# Designing a nanobody against a ricin B lectin domain

The target is a ricin B lectin domain-containing protein from Marasmiineae.

Target sequence: MLDVLLPLLHIRREVPSHPYINRTPFKAAVRFSFENLLSTSFTNLFAMAPTEIVQSGQTYRIINASSGTLLDLSQDDNRSIIGWPRNDGANQRWTVTWAGDGWTFKSVSSGMYLGIADNAVNGVPLIAKQDPTIWHIWHDQMNNENYRVYIPNTVQNWDLYDYGSKRPGDPVTLWTAWNGVHQTWKFEPV

Starting nanobody, numbered sequentially along the chain: QVQLQESGGGLVQAGGSLRLSCAASGSISSFDVMGWYRQAPGKQRELVAAILSDGGTIYANSVKGRFTISRDNAANTVYLQMNSLKPEDTAVYYCNVYRRGRGYREDDYWGQGTQVTVSS

Folding the sequences together gives this model.
Amino acid sequence: MLDVLLPLLHIRREVPSHPYINRTPFKAAVRFSFENLLSTSFTNLFAMAPTEIVQSGQTYRIINASSGTLLDLSQDDNRSIIGWPRNDGANQRWTVTWAGDGWTFKSVSSGMYLGIADNAVNGVPLIAKQDPTIWHIWHDQMNNENYRVYIPNTVQNWDLYDYGSKRPGDPVTLWTAWNGVHQTWKFEPV
Amino acid sequence: QVQLQESGGGLVQAGGSLRLSCAASGSISSFDVMGWYRQAPGKQRELVAAILSDGGTIYANSVKGRFTISRDNAANTVYLQMNSLKPEDTAVYYCNVYRRGRGYREDDYWGQGTQVTVSS
């Protein structure tokens, strides 16, 4: 665990005004519990840099910040990426890995990777693909506990259809970034 | 309706600099994304740089460290400072502003483009 944090600490040295988590965030915007410091009060004071939640090789449930539904690989076709209520299934767990120029997302259930169905235009659906697609992960500037995921070199990020409706089965698509909370996500370690 | 007028393009030697300006006919403070795209002959239009409503910036990998996007909301103007120009930066540069309205509405405005030519 702690040895994996070194790449994340290097990220915090690169400071674009918006994107925080490409490879190693310049400053990790991770909630840090100060109650844990009371049990080890001296040894934690200077070693307790904020820990980035998103770490290479770790597995997450990925939760839409608006709907509370999860990024889900549809069991109906093993291809469609949808918002779905939490069910603790492997199809709602994603292994996130740094690939040198961005992140990949691998389904625990299928071993397939998150990608897009076509060119990166507004409305294109996310799908599961055999070949990995590179993604950029950034903290949301309006709420840095939340994240945005972009196709590289575009302004398009993950968007839960219909303004983040809770309706099971709504597609996750790419859409031009704006301040909609349904374009932001929480990474919950498994 | 918002109209965009680009200026500052032209011919420059490799290693040189240009500053592009995009003057909007109305307020730009309400737009979610403002940016610059470019299109070279025979290629698809690609994002060069964008500035988001929260002040965040996005750059194409090919221009990081050389180009800087900025805005002046009082002047309703978006800028692209282009340094260390290379022949592969030769393209028509387009200003774009985007706003997602409620529901299905989109305001997506483009300028007419300004030519940038970088000689070797």

All structures here are computed, so every effect on binding is a prediction rather than a measurement.

1. The I58M/G103F candidate shows reduced predicted binding relative to the starting design, our template. In the template, binder Ile58 in CDR2 packs against target Tyr150 and Val155, while the backbone of Gly103 in CDR3 hydrogen-bonds to target Tyr163. The candidate cannot be placed reliably on the target. Flexible methionine may fit less snugly, or phenylalanine may crowd the loop, but the pair cannot tell us which.

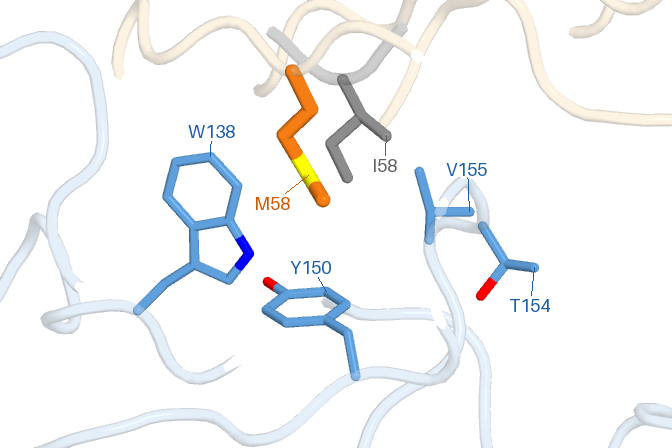
I58M near target Trp138, Tyr150, Thr154 and Val155, with the old side chain in gray, the new one in orange and target residues in blue. Only one of the repeated predictions is pictured each time, with dashes for its possible hydrogen bonds; the text follows the consensus of the predictions, so the two can differ.

2. The modelled effect of A50Q is to weaken target engagement. Binder Ala50, in CDR2, only grazes target Val155, and with glutamine there the model finds no convincing binding mode. A longer, polar side chain may be hard to accommodate beside that nonpolar valine.

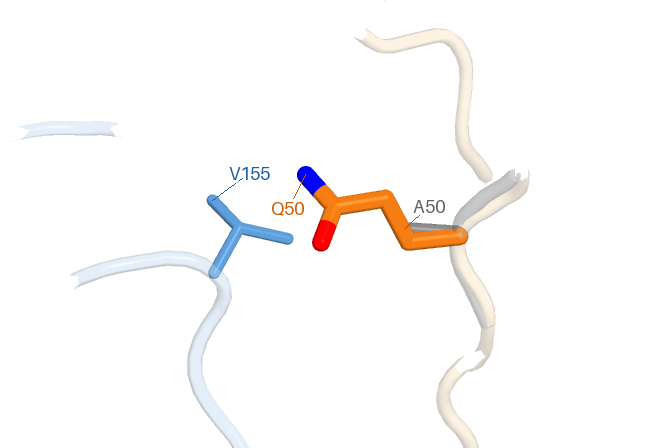
A50Q overlaid on the template's pose, beside target Val155.

3. Set against the template, L52E/Y59F is predicted to be a weaker binder. Both CDR2 residues start with marginal contacts, Leu52 to target Tyr150 and Tyr59 to target Asn153, and the candidate's placement is uncertain. A charge beside an aromatic ring could be costly, though the lost hydroxyl at position 59 may also matter.

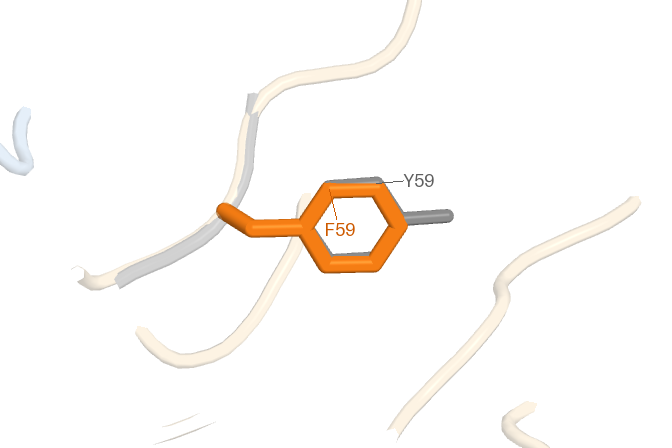
Y59F overlaid on the template's pose, with no target residue close enough to draw.

4. Carrying Y98L, the nanobody is expected to bind worse than the template. Its CDR3 residue Tyr98 hydrogen-bonds to target Trp175 and rests against Thr176. Leucine has neither a hydroxyl nor a broad ring, which plausibly explains why no dependable complex emerges.

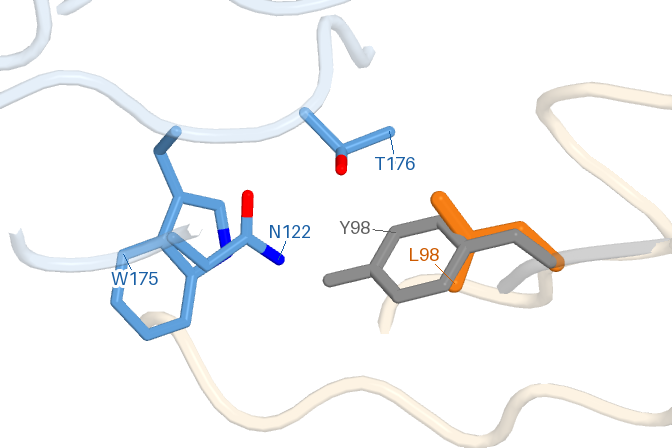
Y98L overlaid on the template's pose, near target Asn122, Trp175 and Thr176.

5. The A50N candidate shows lower predicted binding. Asparagine is shorter than the glutamine tried earlier, yet it too replaces alanine's light touch on target Val155 with an unresolved binding mode. Even a compact amide appears too bulky or too polar here.

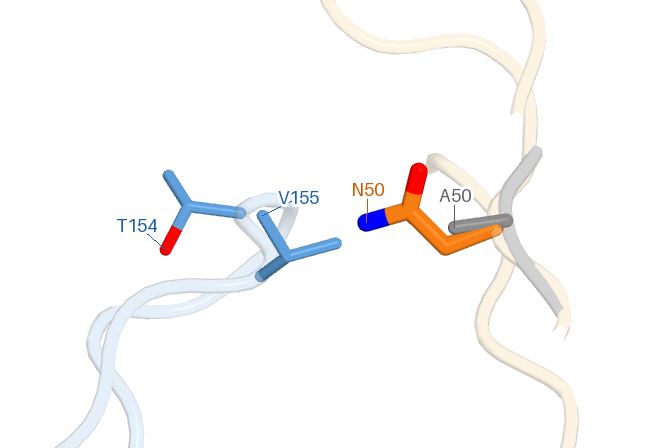
A50N overlaid on the template's pose, next to target Thr154 and Val155.

6. With T57V/R100F, computed target engagement falls. In the template, CDR2 Thr57 hydrogen-bonds to target Ser17, including through the backbone, and CDR3 Arg100 hydrogen-bonds to target Tyr163 while lying against Trp175 and Trp178. Both substitutions remove side-chain hydrogen-bonding groups, and either could be why the candidate has no clear position on the target.

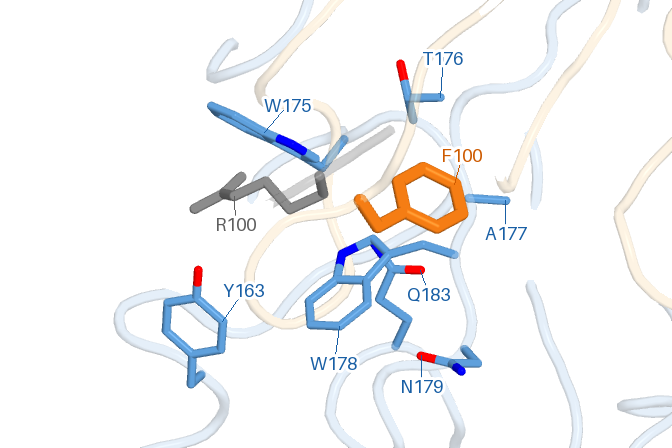
R100F overlaid on the template's pose, among target residues including Tyr163, Trp175 and Trp178.

7. Compared with the template, R100P is a weaker binder in the model, with no trustworthy docked structure. Arginine can lay its long, positively charged side chain along the target's tryptophan rings and still reach Tyr163. Proline can do neither, and it also constrains the backbone. Like phenylalanine, it lacks the polar tip that this position may need.

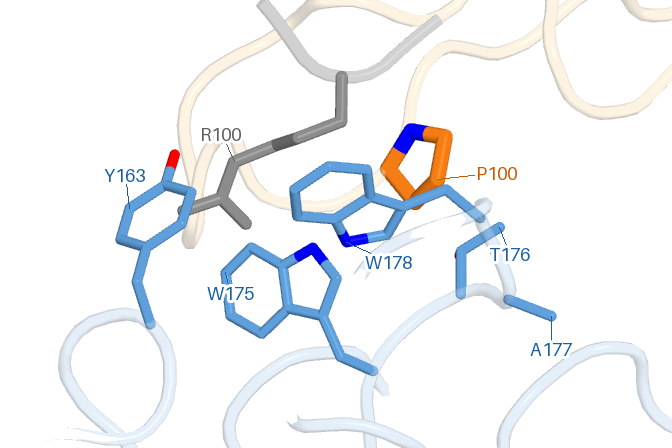
R100P overlaid on the template's pose, near target Tyr163, Trp175 and Trp178.

8. With A50R in place, the nanobody is predicted to bind less well. Alanine's slight contact with target Val155 again gives way to an uncertain complex. Glutamine, asparagine and arginine are all larger and more polar than alanine, so this spot seems to favor something small and nonpolar, although size and polarity have not been separated.

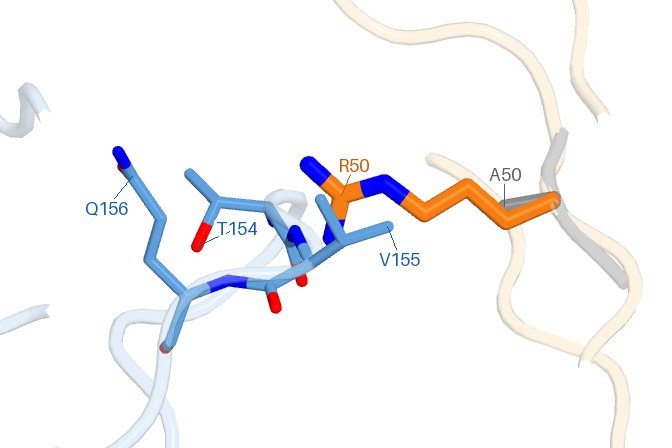
A50R overlaid on the template's pose, near target Thr154, Val155 and Gln156.

9. The G103A candidate shows a drop in predicted binding. Binder Gly103 holds target Tyr163 through its backbone, and one added methyl group leaves the model unsure of the complex. The loop may need glycine's flexibility or its lack of bulk. Either would also fit the earlier result with phenylalanine at this position.

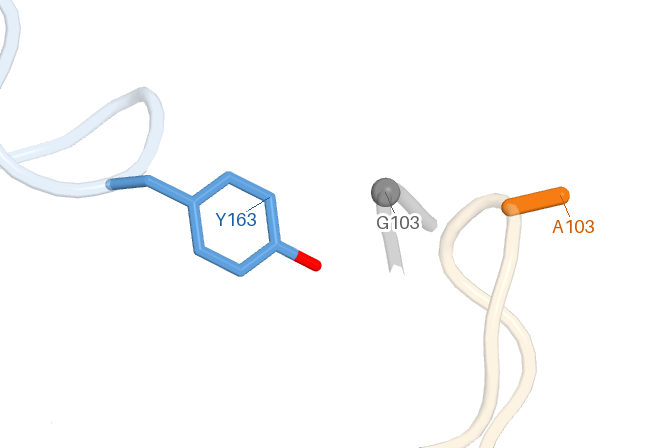
G103A beside target Tyr163.

10. The predicted effect of D32M/T57S is poorer engagement. Binder Asp32 in CDR1 packs against target Trp178, and Thr57 bonds to target Ser17. Serine keeps a hydroxyl, and methionine could in principle suit a tryptophan, yet the candidate finds no secure placement. The contacts do not explain this or single out either substitution.

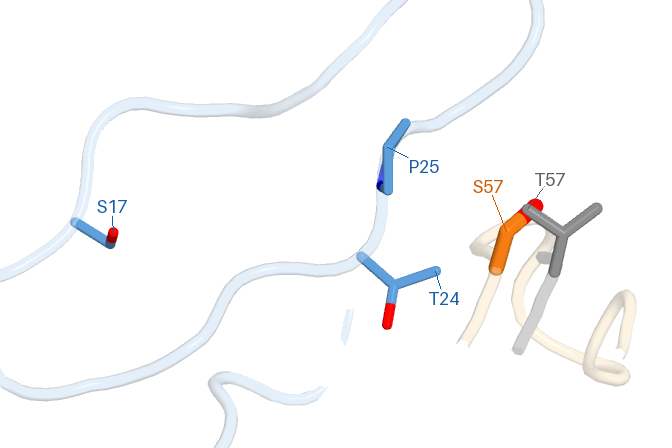
T57S near target Ser17, Thr24 and Pro25.

11. Set against the template, D54V is predicted to be a far stronger binder. Asp54 in CDR2 simply leans on target Gln141. With valine the nanobody shifts on the target, and residue 54 forms a backbone-to-backbone hydrogen bond with Gln141 while packing against Arg148, Trp178 and Asn179. Binder Leu52 also settles onto target Tyr150 and Val155. Valine probably tucks in more easily than a carboxylate, which is costly to take out of water. This candidate becomes the template.

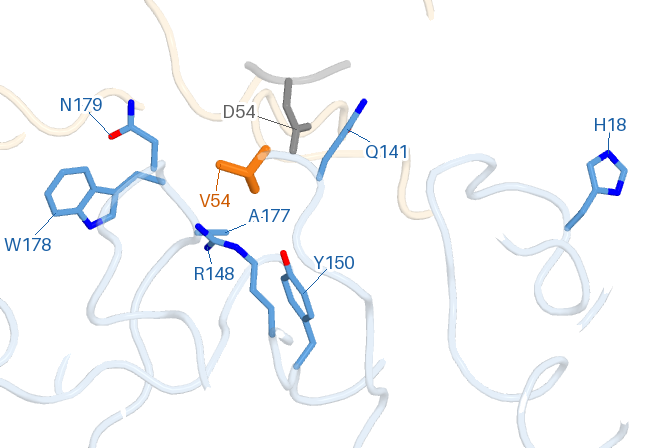
D54V among target residues including Gln141, Arg148, Trp178 and Asn179.

12. Carrying G55S, the nanobody is expected to bind better than the new template. Gly55 in CDR2 makes a backbone hydrogen bond to target Gln141. Serine trades it for one to target Thr24, packs against Trp138 and Tyr150, and also hydrogen-bonds to Tyr150. A small hydroxyl-bearing side chain seems well suited to the space beside these rings. G55S joins D54V in the template.

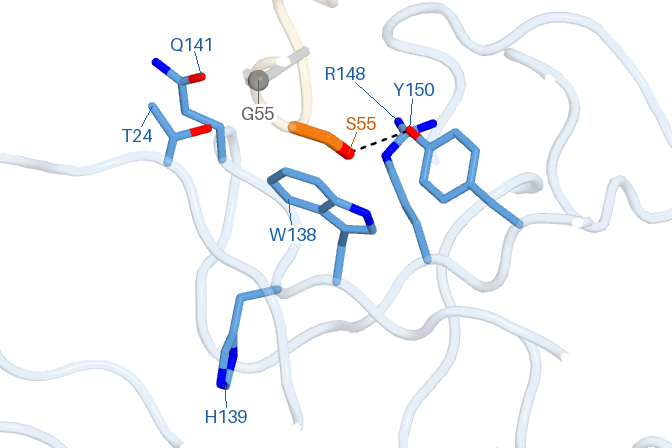
G55S among target residues including Thr24, Trp138, Gln141 and Tyr150.

13. The V33Y/E106Y candidate shows greatly reduced predicted binding. In the template, CDR1 Val33 sits against target Val155, while CDR3 Glu106 both hydrogen-bonds to and packs against target Trp175. With two tyrosines, no credible binding arrangement remains. Crowding at position 33 and loss of the glutamate's bond are both possible causes, and neither is tested alone.

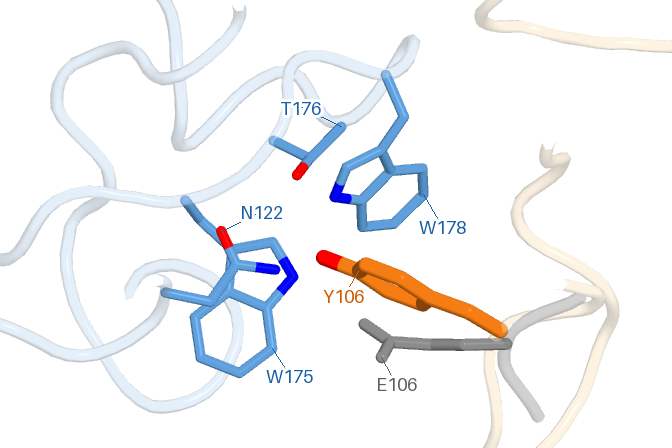
E106Y overlaid on the template's pose, near target Asn122, Trp175, Thr176 and Trp178.

14. The modelled effect of D32N/M34V is improved target engagement. Asn32 keeps aspartate's packing against target Trp178 and adds a hydrogen bond to Asn179, perhaps because an amide can donate as well as accept. Position 34, also in CDR1, has no lasting target contact as either methionine or valine, but it could influence the loop's shape, so the credit belongs to the pair. Elsewhere, binder Arg100 gains packing against target Trp175 and binder Tyr104 against Trp178, while Val54 loses its packing with Trp178 and Glu106 with Trp175. Both substitutions are carried into the template.

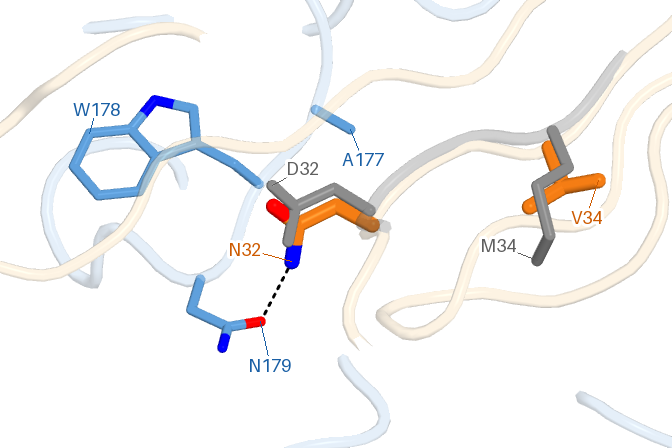
D32N/M34V with target Ala177, Trp178 and Asn179.

15. Relative to the template, S55T is predicted to be a roughly equivalent binder. Threonine preserves serine's packing against target Trp138 and Tyr150 and its hydrogen bond to Tyr150, but lacks the backbone bond to Thr24. The shared contacts therefore look more important than that bond. The template keeps Ser55.

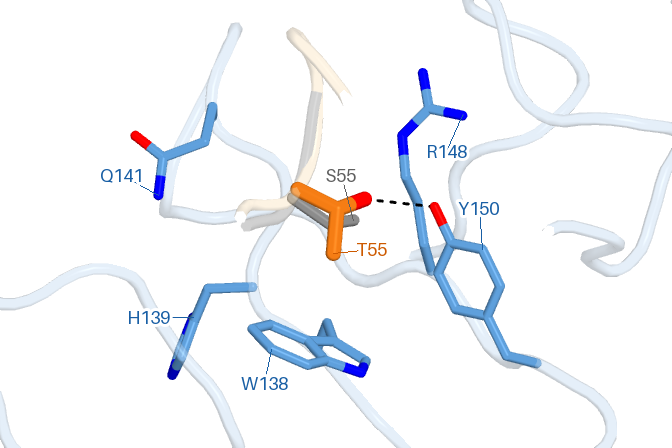
S55T among target residues including Trp138, Gln141, Arg148 and Tyr150.

The best design overall is D32N/M34V/D54V/G55S. It is predicted to bind far better than the starting nanobody, and its interface is modelled with confidence.

Final sequence: QVQLQESGGGLVQAGGSLRLSCAASGSISSFNVVGWYRQAPGKQRELVAAILSVSGTIYANSVKGRFTISRDNAANTVYLQMNSLKPEDTAVYYCNVYRRGRGYREDDYWGQGTQVTVSS

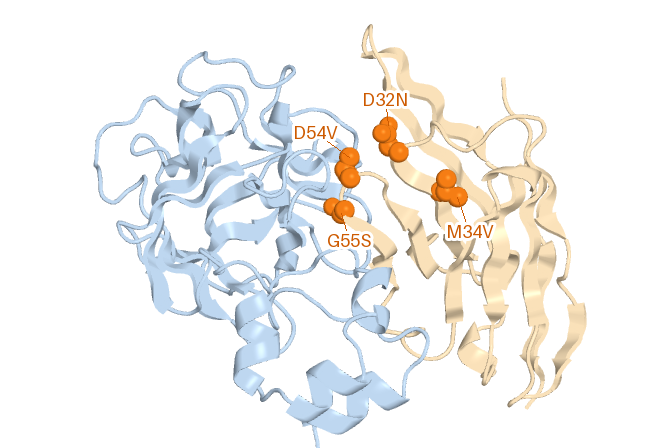
The whole final complex, with the target in pale blue, the nanobody in pale orange and the side chains that differ from the start as orange spheres.

What does this target want from a binder? Around target Trp138, Gln141, Arg148 and Tyr150, the predictions favor a compact, uncharged CDR2 tip: valine at 54, with its backbone paired to Gln141, and serine or threonine at 55, bonded to Tyr150. Binder Val33, Leu47, Leu52 and Ile58 provide nonpolar packing across the neighboring surface, which includes target Tyr150 and Val155, and framework Asn61 adds a backbone hydrogen bond to target Asn153.

Around target Tyr163, Trp175 and Trp178, the predictions favor side chains that can both pack and hydrogen-bond. These are Tyr98, Arg100 and Asn32, the last tested only together with Val34. Binder Tyr104 adds aromatic packing, and position 103 does best as glycine.

The models argue against larger polar residues at 50, leucine at 98, proline at 100 and even a methyl group at 103. Tyrosines at 33 and 106 together are strongly disfavored. Changes at 52, 57, 58 and 59 also warrant caution, though each was tried only as part of a pair.